Designing a minibinder for an acyl-CoA thioester hydrolase

The site on this acyl-CoA thioester hydrolase is a largely helical surface where small hydrophobic side chains lie among charged and polar ones. The chemical problem is to cover the greasy parts while leaving the polar groups with partners or access to water. All structures and outcomes here come from computer predictions, not from measurements.

The target sequence: MTFTYQVLVRWSDIDSYDHVNNVRYFDYLQEARIAFLSQLMDTTGDYFARYPCVLVSQTVDYLRPILLRHPPYDVDVWVQSVGTTSYTLGSRIVDRSGESEDVYAKAESVIVAVDGRTHAKRVLGDVERAALVQQVAAT

The starting binder, 94 residues long: SSIARRTYNREMIEEYLRRLKEKYKKMSDDPDAVIAFFAIVGLEILLRLGLRNSRNLDRLEDALSELRRRYGDLPFEEQEEKFIEMMERIVAAN

Backbone model:
């Protein structure tokens, strides 16, 4: 099962070359990641209060420049792998407004589970792991 | 009545569990794999009943911890019975 989040490019995201500044790709990926994790298990609660986690590494391949336009771009998010204390999300920014998909960026994000009070690394809870694993099987 | 409701809830939980056993297949006798299977079943049941919220996720986490700690050495079928009882209590609390 692939999750898709729509991102609207804002006028303020555009640099002097009429492209979205590369720094803003991280914002789009973050919004999509938050939405993905939030809908994963609890439609009414704060996922991050229940399952505190931090992004510890992210790589982004910038394939095509994002331009200001309507309609929005899509960000696909999925779970690539699940470890003991961490998991890796895959994502890509795509344009589906035409006949085919145009891929603008690909990313991998490593997320580590932490204790909300001490910020020490923690083992993924059984429910947390199960929810993440279900997203791998769905894809 | 309260008895009729509990009977309905149990039958519903058993039916979802049966369907998910067929779909996901038990992969091994490893206790961690068994707990992972029941975690998946619990999440699917709560989703289908519209009960997947923060409080019920806490209840599910507590149930899985108890299952592992108290019943993890039992045969799968006995763990399954305990899990069904735990899920019944979670559903009944709503």
């Amino acid at each position: 099962m692939t999750f898709t989040y729509q991102v609207l490019v804002r006028w303020s995201d555009i640099d002097s070359y009429d492209h979205v500044n590369n720094v803003r790709y991280f914002d789009y990926l973050q919004e999509a990641r938050i939405a993905f994790l939030s809908q994963l298990m609890d439609t009414t609660g704060d996922y991050f209060a229940r399952y505190p986690c931090v992004l510890v590494s992210q790589t982004v391949d910038y394939l095509r420049p994002i331009l200001l336009r309507h309609p929005p771009y899509d960000v696909d998010v999925w779970v690539q792998s699940v470890g003991t204390t961490s998991y890796t999300l895959g994502s890509r920014i795509v344009d589906r407004s035409g006949e085919s998909e145009d891929v603008y960026a690909k990313a991998e994000s490593v997320i580590v589970a932490v204790d909300g009070r001490t910020h020490a690394k923690r083992v993924l809870g059984d429910v947390e792991r199960a929810a993440l694993v279900q997203q791998v099987a769905a894809t | 009545s309260s008895i009729a409701r509990r009977t309905y809830n149990r039958e519903m939980i058993e039916e979802y569990l049966r369907r998910l056993k067929e779909k996901y297949k038990k992969m091994s006798d490893d206790p961690d794999a068994v707990i992972a299977f029941f975690a998946i079943v619990g999440l699917e049941i709560l989703l289908r009943l519209g009960l997947r919220n923060s409080r019920n996720l806490d209840r599910l986490e507590d149930a899985l911890s108890e299952l592992r700690r108290r019943y993890g050495d039992l045969p799968f079928e006995e763990q399954e019975e305990k899990f069904i009882e735990m899920m019944e209590r979670i559903v009944a609390a709503n």

At the start, the binder's third helix rests I35, I40 and L43 against the target stretch from D126 to Q134. Its fourth helix sets L57 against target M41 and R50, and L60 against target V127. Two salt bridges join binder D58 to target R50 and binder R68 to target D126. Every swap below is in the binder, and each mutant is made from the running best and compared with it.

1. Are E44->K, R55->K and L60->R together good or bad news for binding? Bad news: predicted binding falls sharply. E44 in helix 3 hydrogen-bonds to target Q134, while in helix 4 R55 grazes target R50 and L60 packs against target V127. The mutant has no reliable bound pose. A charge beside the valine is a plausible cause, but the three swaps cannot be judged separately.

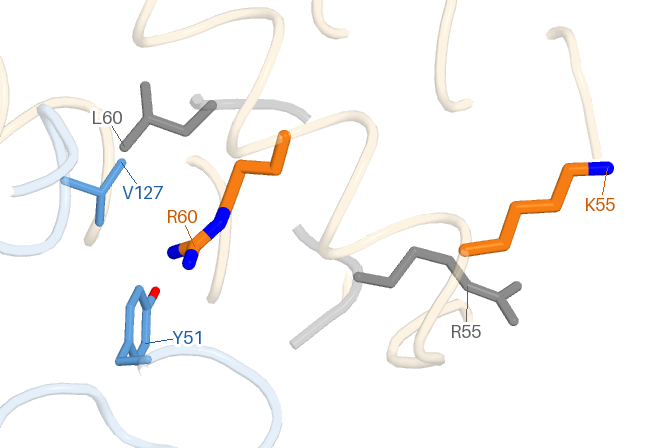
L60->R and R55->K near target Y51 and V127, with old side chains in gray, new ones in orange and target residues in blue. These views use one predicted model apiece and draw its polar contacts as dashes; the text goes by what most predictions agree on, which may be fewer bonds.

2. Which way does affinity move with L60->N alone? Steeply downward, in the prediction. Leucine gives target V127 a hydrophobic partner, and with the shorter, polar asparagine the binder cannot be placed with confidence. This suggests that position 60 needs to cover the valine with a nonpolar side chain.

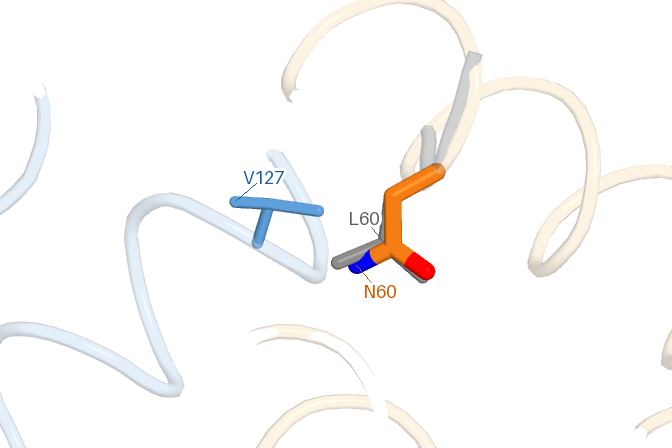
L60->N overlaid on the earlier design's pose, beside target V127.

3. Is R55->A worth making for tighter binding? Probably not, as predicted binding looks unchanged. The arginine only brushes target R50, a residue of like charge, and alanine makes no lasting contact. There seems to be little here to lose. The starting design remains the running best.

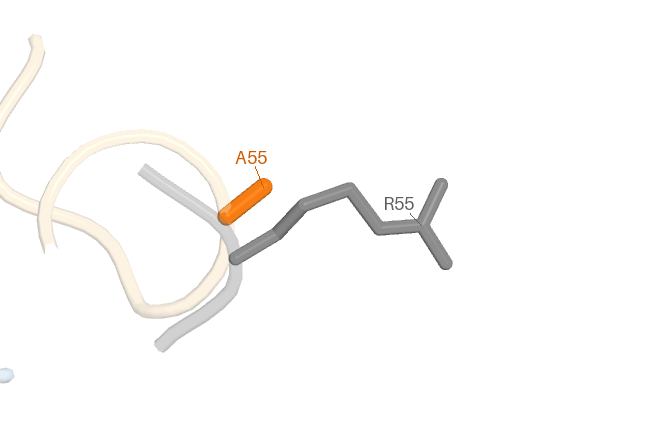
R55->A, with no target residue near enough to draw.

4. Does A36->L help or harm binding? It helps, by the prediction, and the mutant becomes the running best. Alanine at this helix 3 position has no steady partner, whereas leucine reaches target R129, A130 and V133. Binder L64 also comes to rest against target D126. The larger side chain probably buries nonpolar surface that alanine leaves open, including the hydrocarbon stem of the arginine.

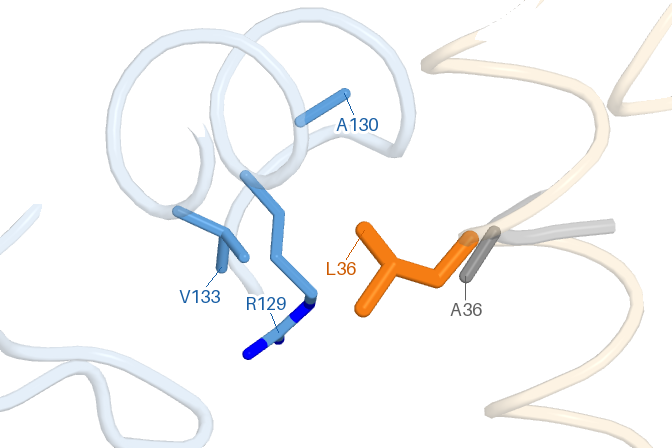
A36->L with target R129, A130 and V133.

5. Would R68->Q be a gain or a loss? A large predicted loss. From helix 4, R68 forms a salt bridge with target D126. Glutamine can hydrogen-bond, but it is shorter and uncharged, and the mutant has no trustworthy pose. The charge pair may help hold the binder in register.

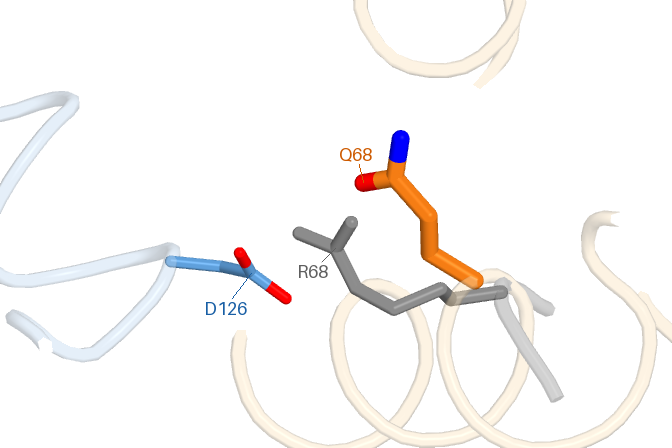
R68->Q overlaid on the earlier design's pose, beside target D126.

6. Is S65->K good or bad news? Neutral news, with computed binding about the same. Neither serine nor lysine at this helix 4 position keeps contact with the target, so the added charge apparently finds no partner. The swap is not kept.

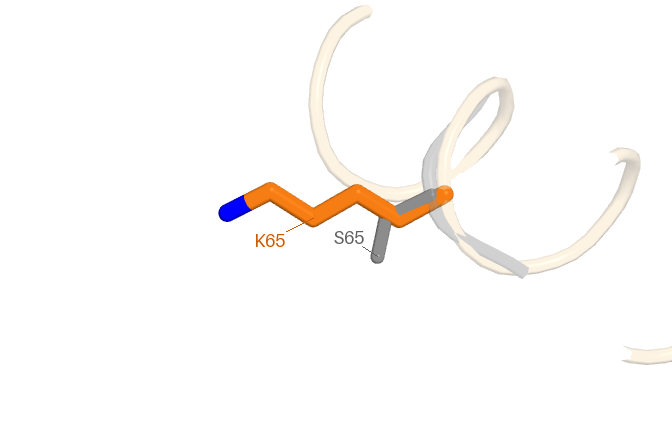
S65->K, with no target residue within drawing range.

7. Where does affinity go with L43->V, E61->I and S65->F? Far downward, as modelled. L43 in helix 3 packs against target V127, A130 and A131. E61 in helix 4 hydrogen-bonds to target Y51 and leans on target V127, while S65 has no partner. No convincing complex emerges for the mutant. Valine may be too short to replace L43, and both it and isoleucine suit a helix less well than leucine, but no single swap can be blamed.

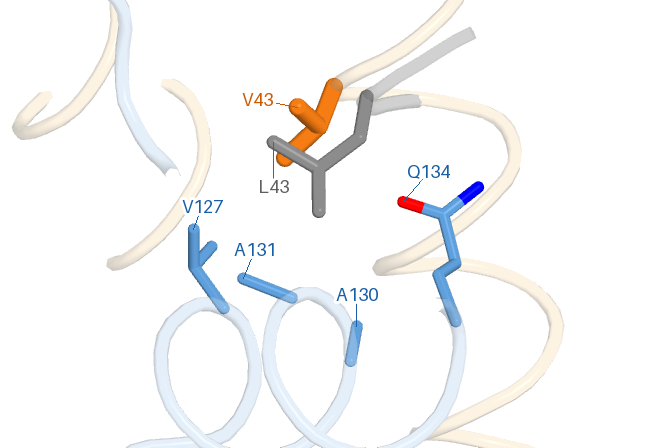
L43->V overlaid on the earlier design's pose, with target V127, A130, A131 and Q134.

8. Is L47->K worth synthesizing? Likely yes: predicted binding improves, and lysine joins L36 in the running best. The leucine in helix 3 has no steady target contact. Lysine just reaches target D42, while binder L64 loses its contact with target D126. A positive charge near the aspartate may be favorable, though so light a touch does not fully explain the gain.

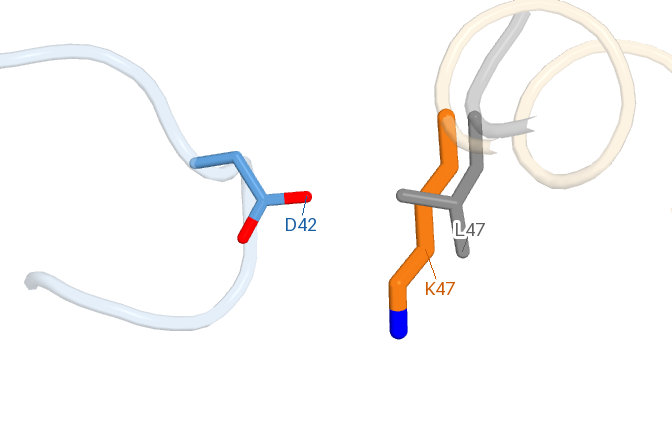
L47->K with target D42.

9. Does R68->M help or harm? It harms predicted binding. Methionine is long and flexible like arginine, but it loses the salt bridge to target D126 and makes no stable contact in its place. A polar and a nonpolar neutral replacement have now both fared worse, which points to the positive charge as the useful feature.

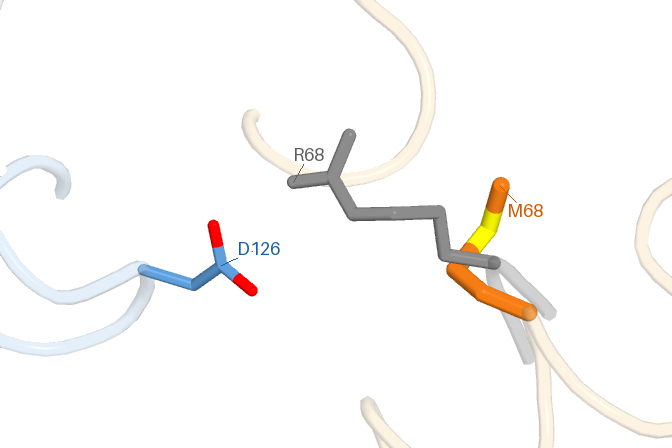
R68->M with target D126.

10. Is E44->Q a gain or a loss? Neither, in the prediction. In this running best E44 only skims target Q134, and glutamine does likewise. Binder L57 picks up a contact with target T43, to no evident benefit. The negative charge at position 44 appears dispensable here, but with nothing gained the glutamate stays.

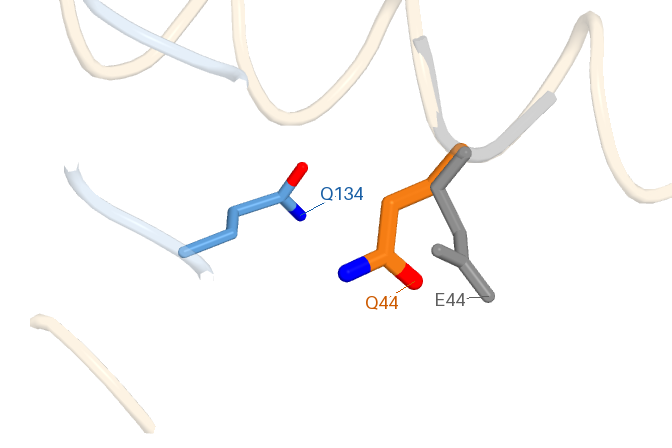
E44->Q with target Q134.

11. What kind of news is E61->S? Neutral news: modelled binding holds about level. Glutamate hydrogen-bonds to target Y51 and packs against target V127, whereas serine keeps only a faint touch on the valine. Those glutamate contacts seem to be worth little, a reminder that a hydrogen bond need not pay for the water it displaces. The running best is unchanged.

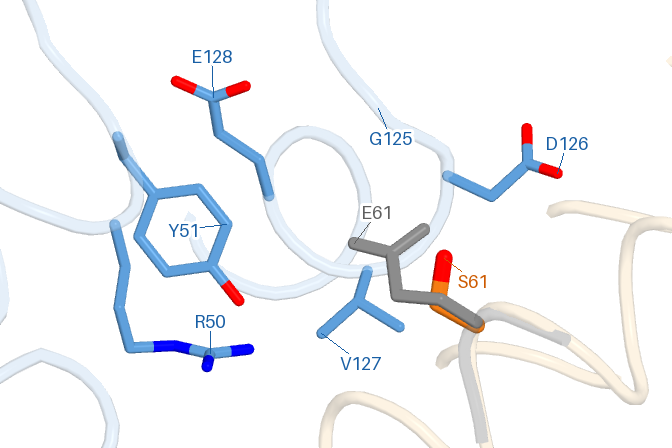
E61->S with target R50, Y51 and G125 through E128.

12. Which way do I13->K, R52->Y and E61->Y move affinity? Upward, by the prediction, and all three enter the running best. Position 13 in helix 1 stays clear of the target. In the loop before helix 4, Y52 keeps the arginine's hydrogen bond to the backbone of target L40 but gives up its packing and salt bridge with target D42. Y61 packs against target V127 without the glutamate's bond to target Y51. Other contacts shift too. Binder K47 now hydrogen-bonds to target Q134, and the backbone of binder S54 bonds to target D42 as that serine lets go of target D46. Binder L43 trades target V127 for Q134, and binder L36 leaves target V133. The gain may come from this resettling, and it belongs to the three swaps as a group.

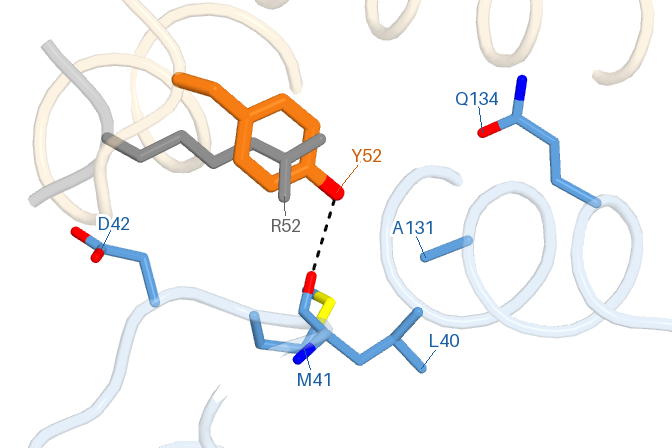
R52->Y with target L40, M41, D42, A131 and Q134.

13. Would L46->F be worth making? Probably not, since expected binding stays about the same. Although position 46 lies in helix 3, neither leucine nor phenylalanine holds a contact with the target. The extra bulk seems to cover nothing useful, and the swap is dropped.

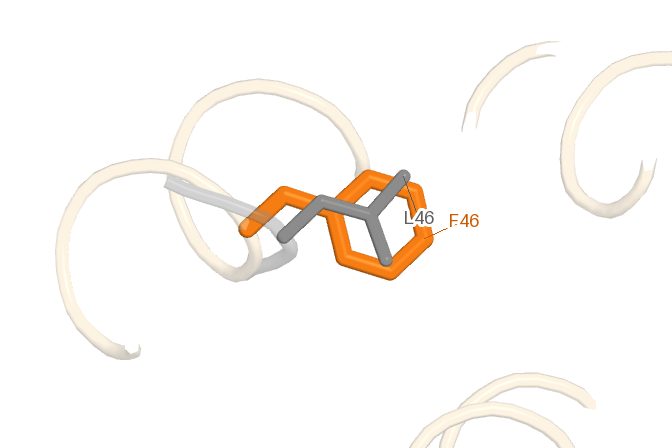
L46->F, with no target residue close enough to show.

14. Does Y16->R help or harm? Neither, really, as computed. Tyrosine in helix 2 has no steady target contact, and arginine only grazes target Q134. Reaching the edge of the site is apparently not enough, so Y16 stays.

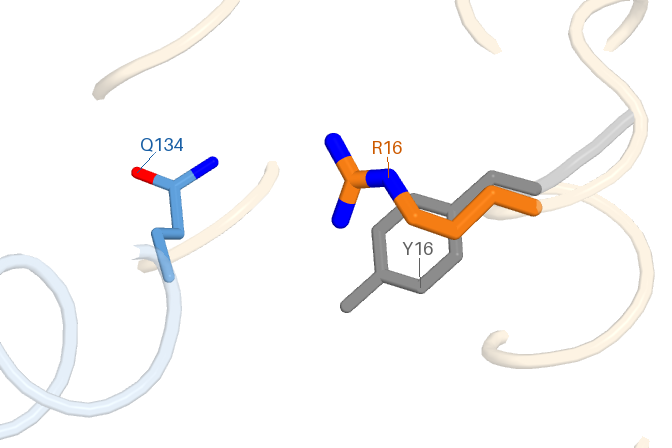
Y16->R with target Q134.

15. Would Y61->F be a gain or a loss? A predicted loss. Both rings pack against target V127, and only the hydroxyl is removed. That group seems to matter, perhaps by suiting the polar surroundings of the valine, but no hydrogen bond from it to the target is seen and the contacts leave the drop unexplained.

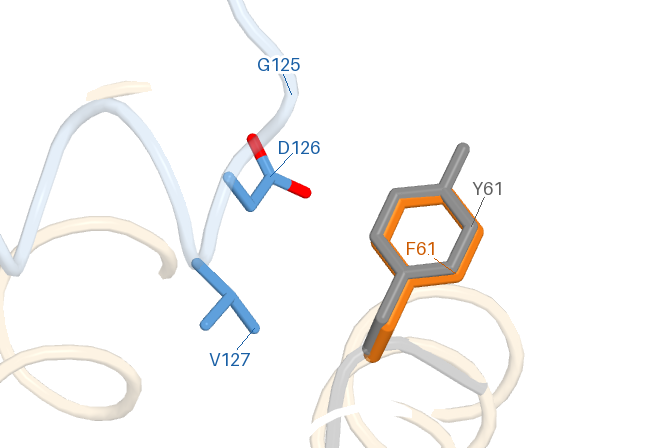
Y61->F with target G125, D126 and V127.

16. Is Y61->L good or bad news? Bad news for predicted binding. Leucine still packs against target V127. Binder Y52 gains a contact with target D42, while the backbone of binder S54 loses its hydrogen bond to that residue. As both phenylalanine and leucine fall short of tyrosine, hydrophobic contact alone seems insufficient at position 61, and Y61 stays.

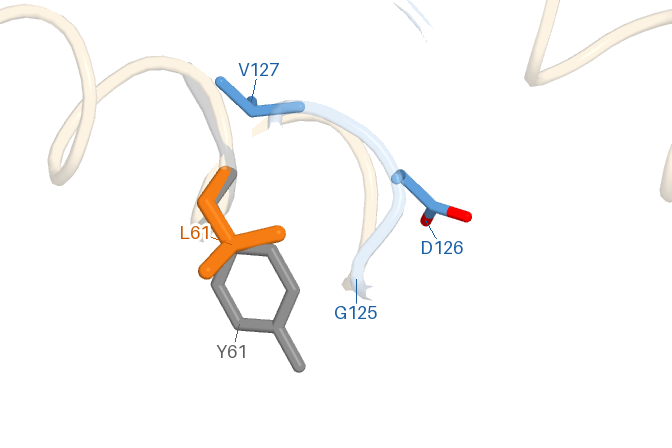
Y61->L with target G125, D126 and V127.

17. How does affinity move with L43->I, E44->G and S54->P? Sharply downward, in the model. L43 packs against target A130, A131 and Q134, E44 hydrogen-bonds to target Q134, and the backbone of S54 bonds to target D42. The mutant finds no dependable pose. Isoleucine changes the packing shape, glycine tends to loosen a helix, and proline has no backbone NH to donate, so any of them could contribute.

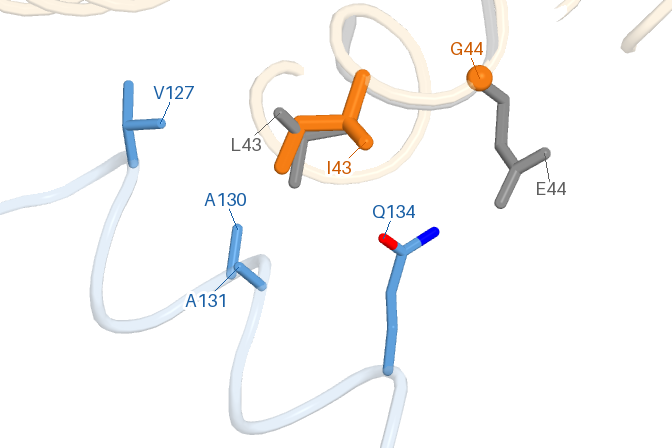
L43->I and E44->G overlaid on the earlier design's pose, with target V127, A130, A131 and Q134.

18. Is a mutant with A39->L, L43->K and L60->M worth synthesizing? No, it is predicted to bind far worse. A39 in helix 3 lightly touches target D126 and A130, L43 covers target A130, A131 and Q134, and L60 meets target V127. After the swaps, the binder's position is uncertain. Lysine may bury a charge against the two alanines, and leucine may crowd position 39, but their effects cannot be separated from each other or from that of methionine.

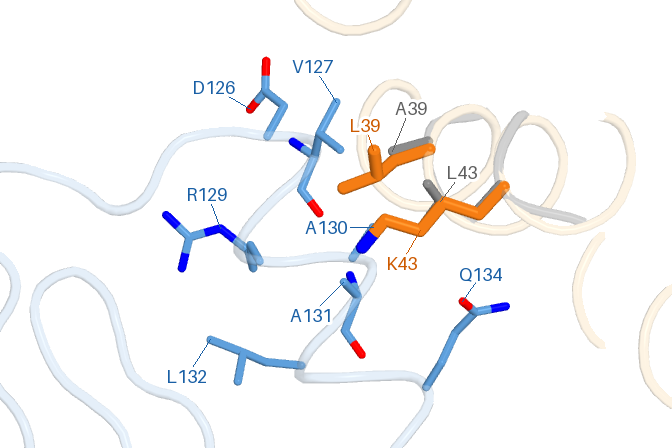
L43->K and A39->L overlaid on the earlier design's pose, with target D126, V127, R129 through L132, and Q134.

19. Does A39->S help or harm? It harms predicted binding, and by a lot. Serine brushes target D126 and A130 just as alanine does, and binder S54 even gains a hydrogen bond to the backbone of target D42. These contacts do not account for the fall. A hydroxyl may be costly in a sheltered spot, or serine may weaken the helix. Alanine stays.

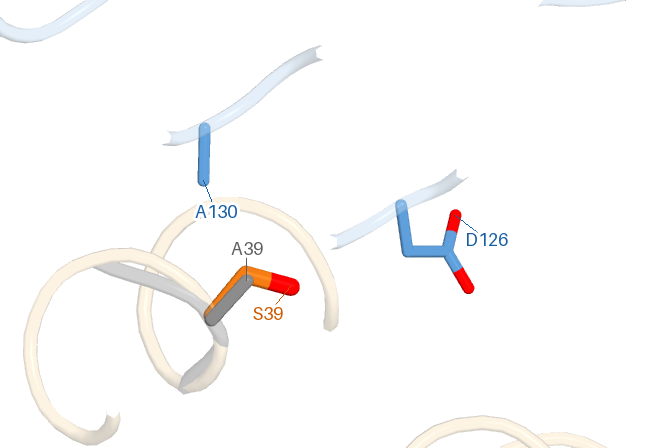
A39->S with target D126 and A130.

The best design overall is mutant 12, which carries I13->K, A36->L, L47->K, R52->Y and E61->Y. Its interface is modelled with confidence, and it is predicted to bind far better than the starting design.

Its sequence: SSIARRTYNREMKEEYLRRLKEKYKKMSDDPDAVILFFAIVGLEILKRLGLYNSRNLDRLYDALSELRRRYGDLPFEEQEEKFIEMMERIVAAN

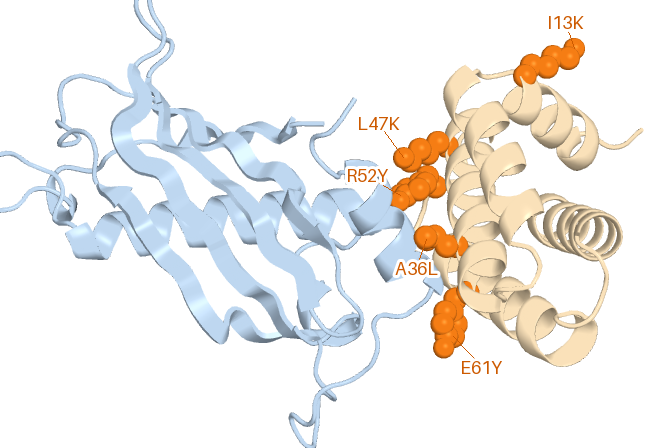
The final complex, with the target in pale blue, the binder in pale orange and the side chains that differ from the start as orange spheres.

For this target, the predictions favor a hydrophobic face on binder helices 3 and 4. Leucine at 36 reaches target R129 and A130, and leucine at 60 covers target V127. I35, I40, L43 and L57 complete that face, though none is tested alone and L43 is changed only in combinations, all of which fare badly. Position 39 does best left as alanine, and position 61 prefers tyrosine to phenylalanine or leucine.

Around this face, the predictions favor arginine at 68 to pair with target D126, and lysine at 47, which ends up bonded to target Q134. The final model also has binder D58 paired with target R50, binder Y52 bonded to the backbone of target L40, and the binder's S54 backbone bonded to target D42, although their separate worth is unknown. The single swaps tried at 16, 44, 46, 55 and 65 make little difference. The changes to avoid, on these predictions, are a polar side chain at 39 or 60, a neutral one at 68, and loss of the tyrosine hydroxyl at 61.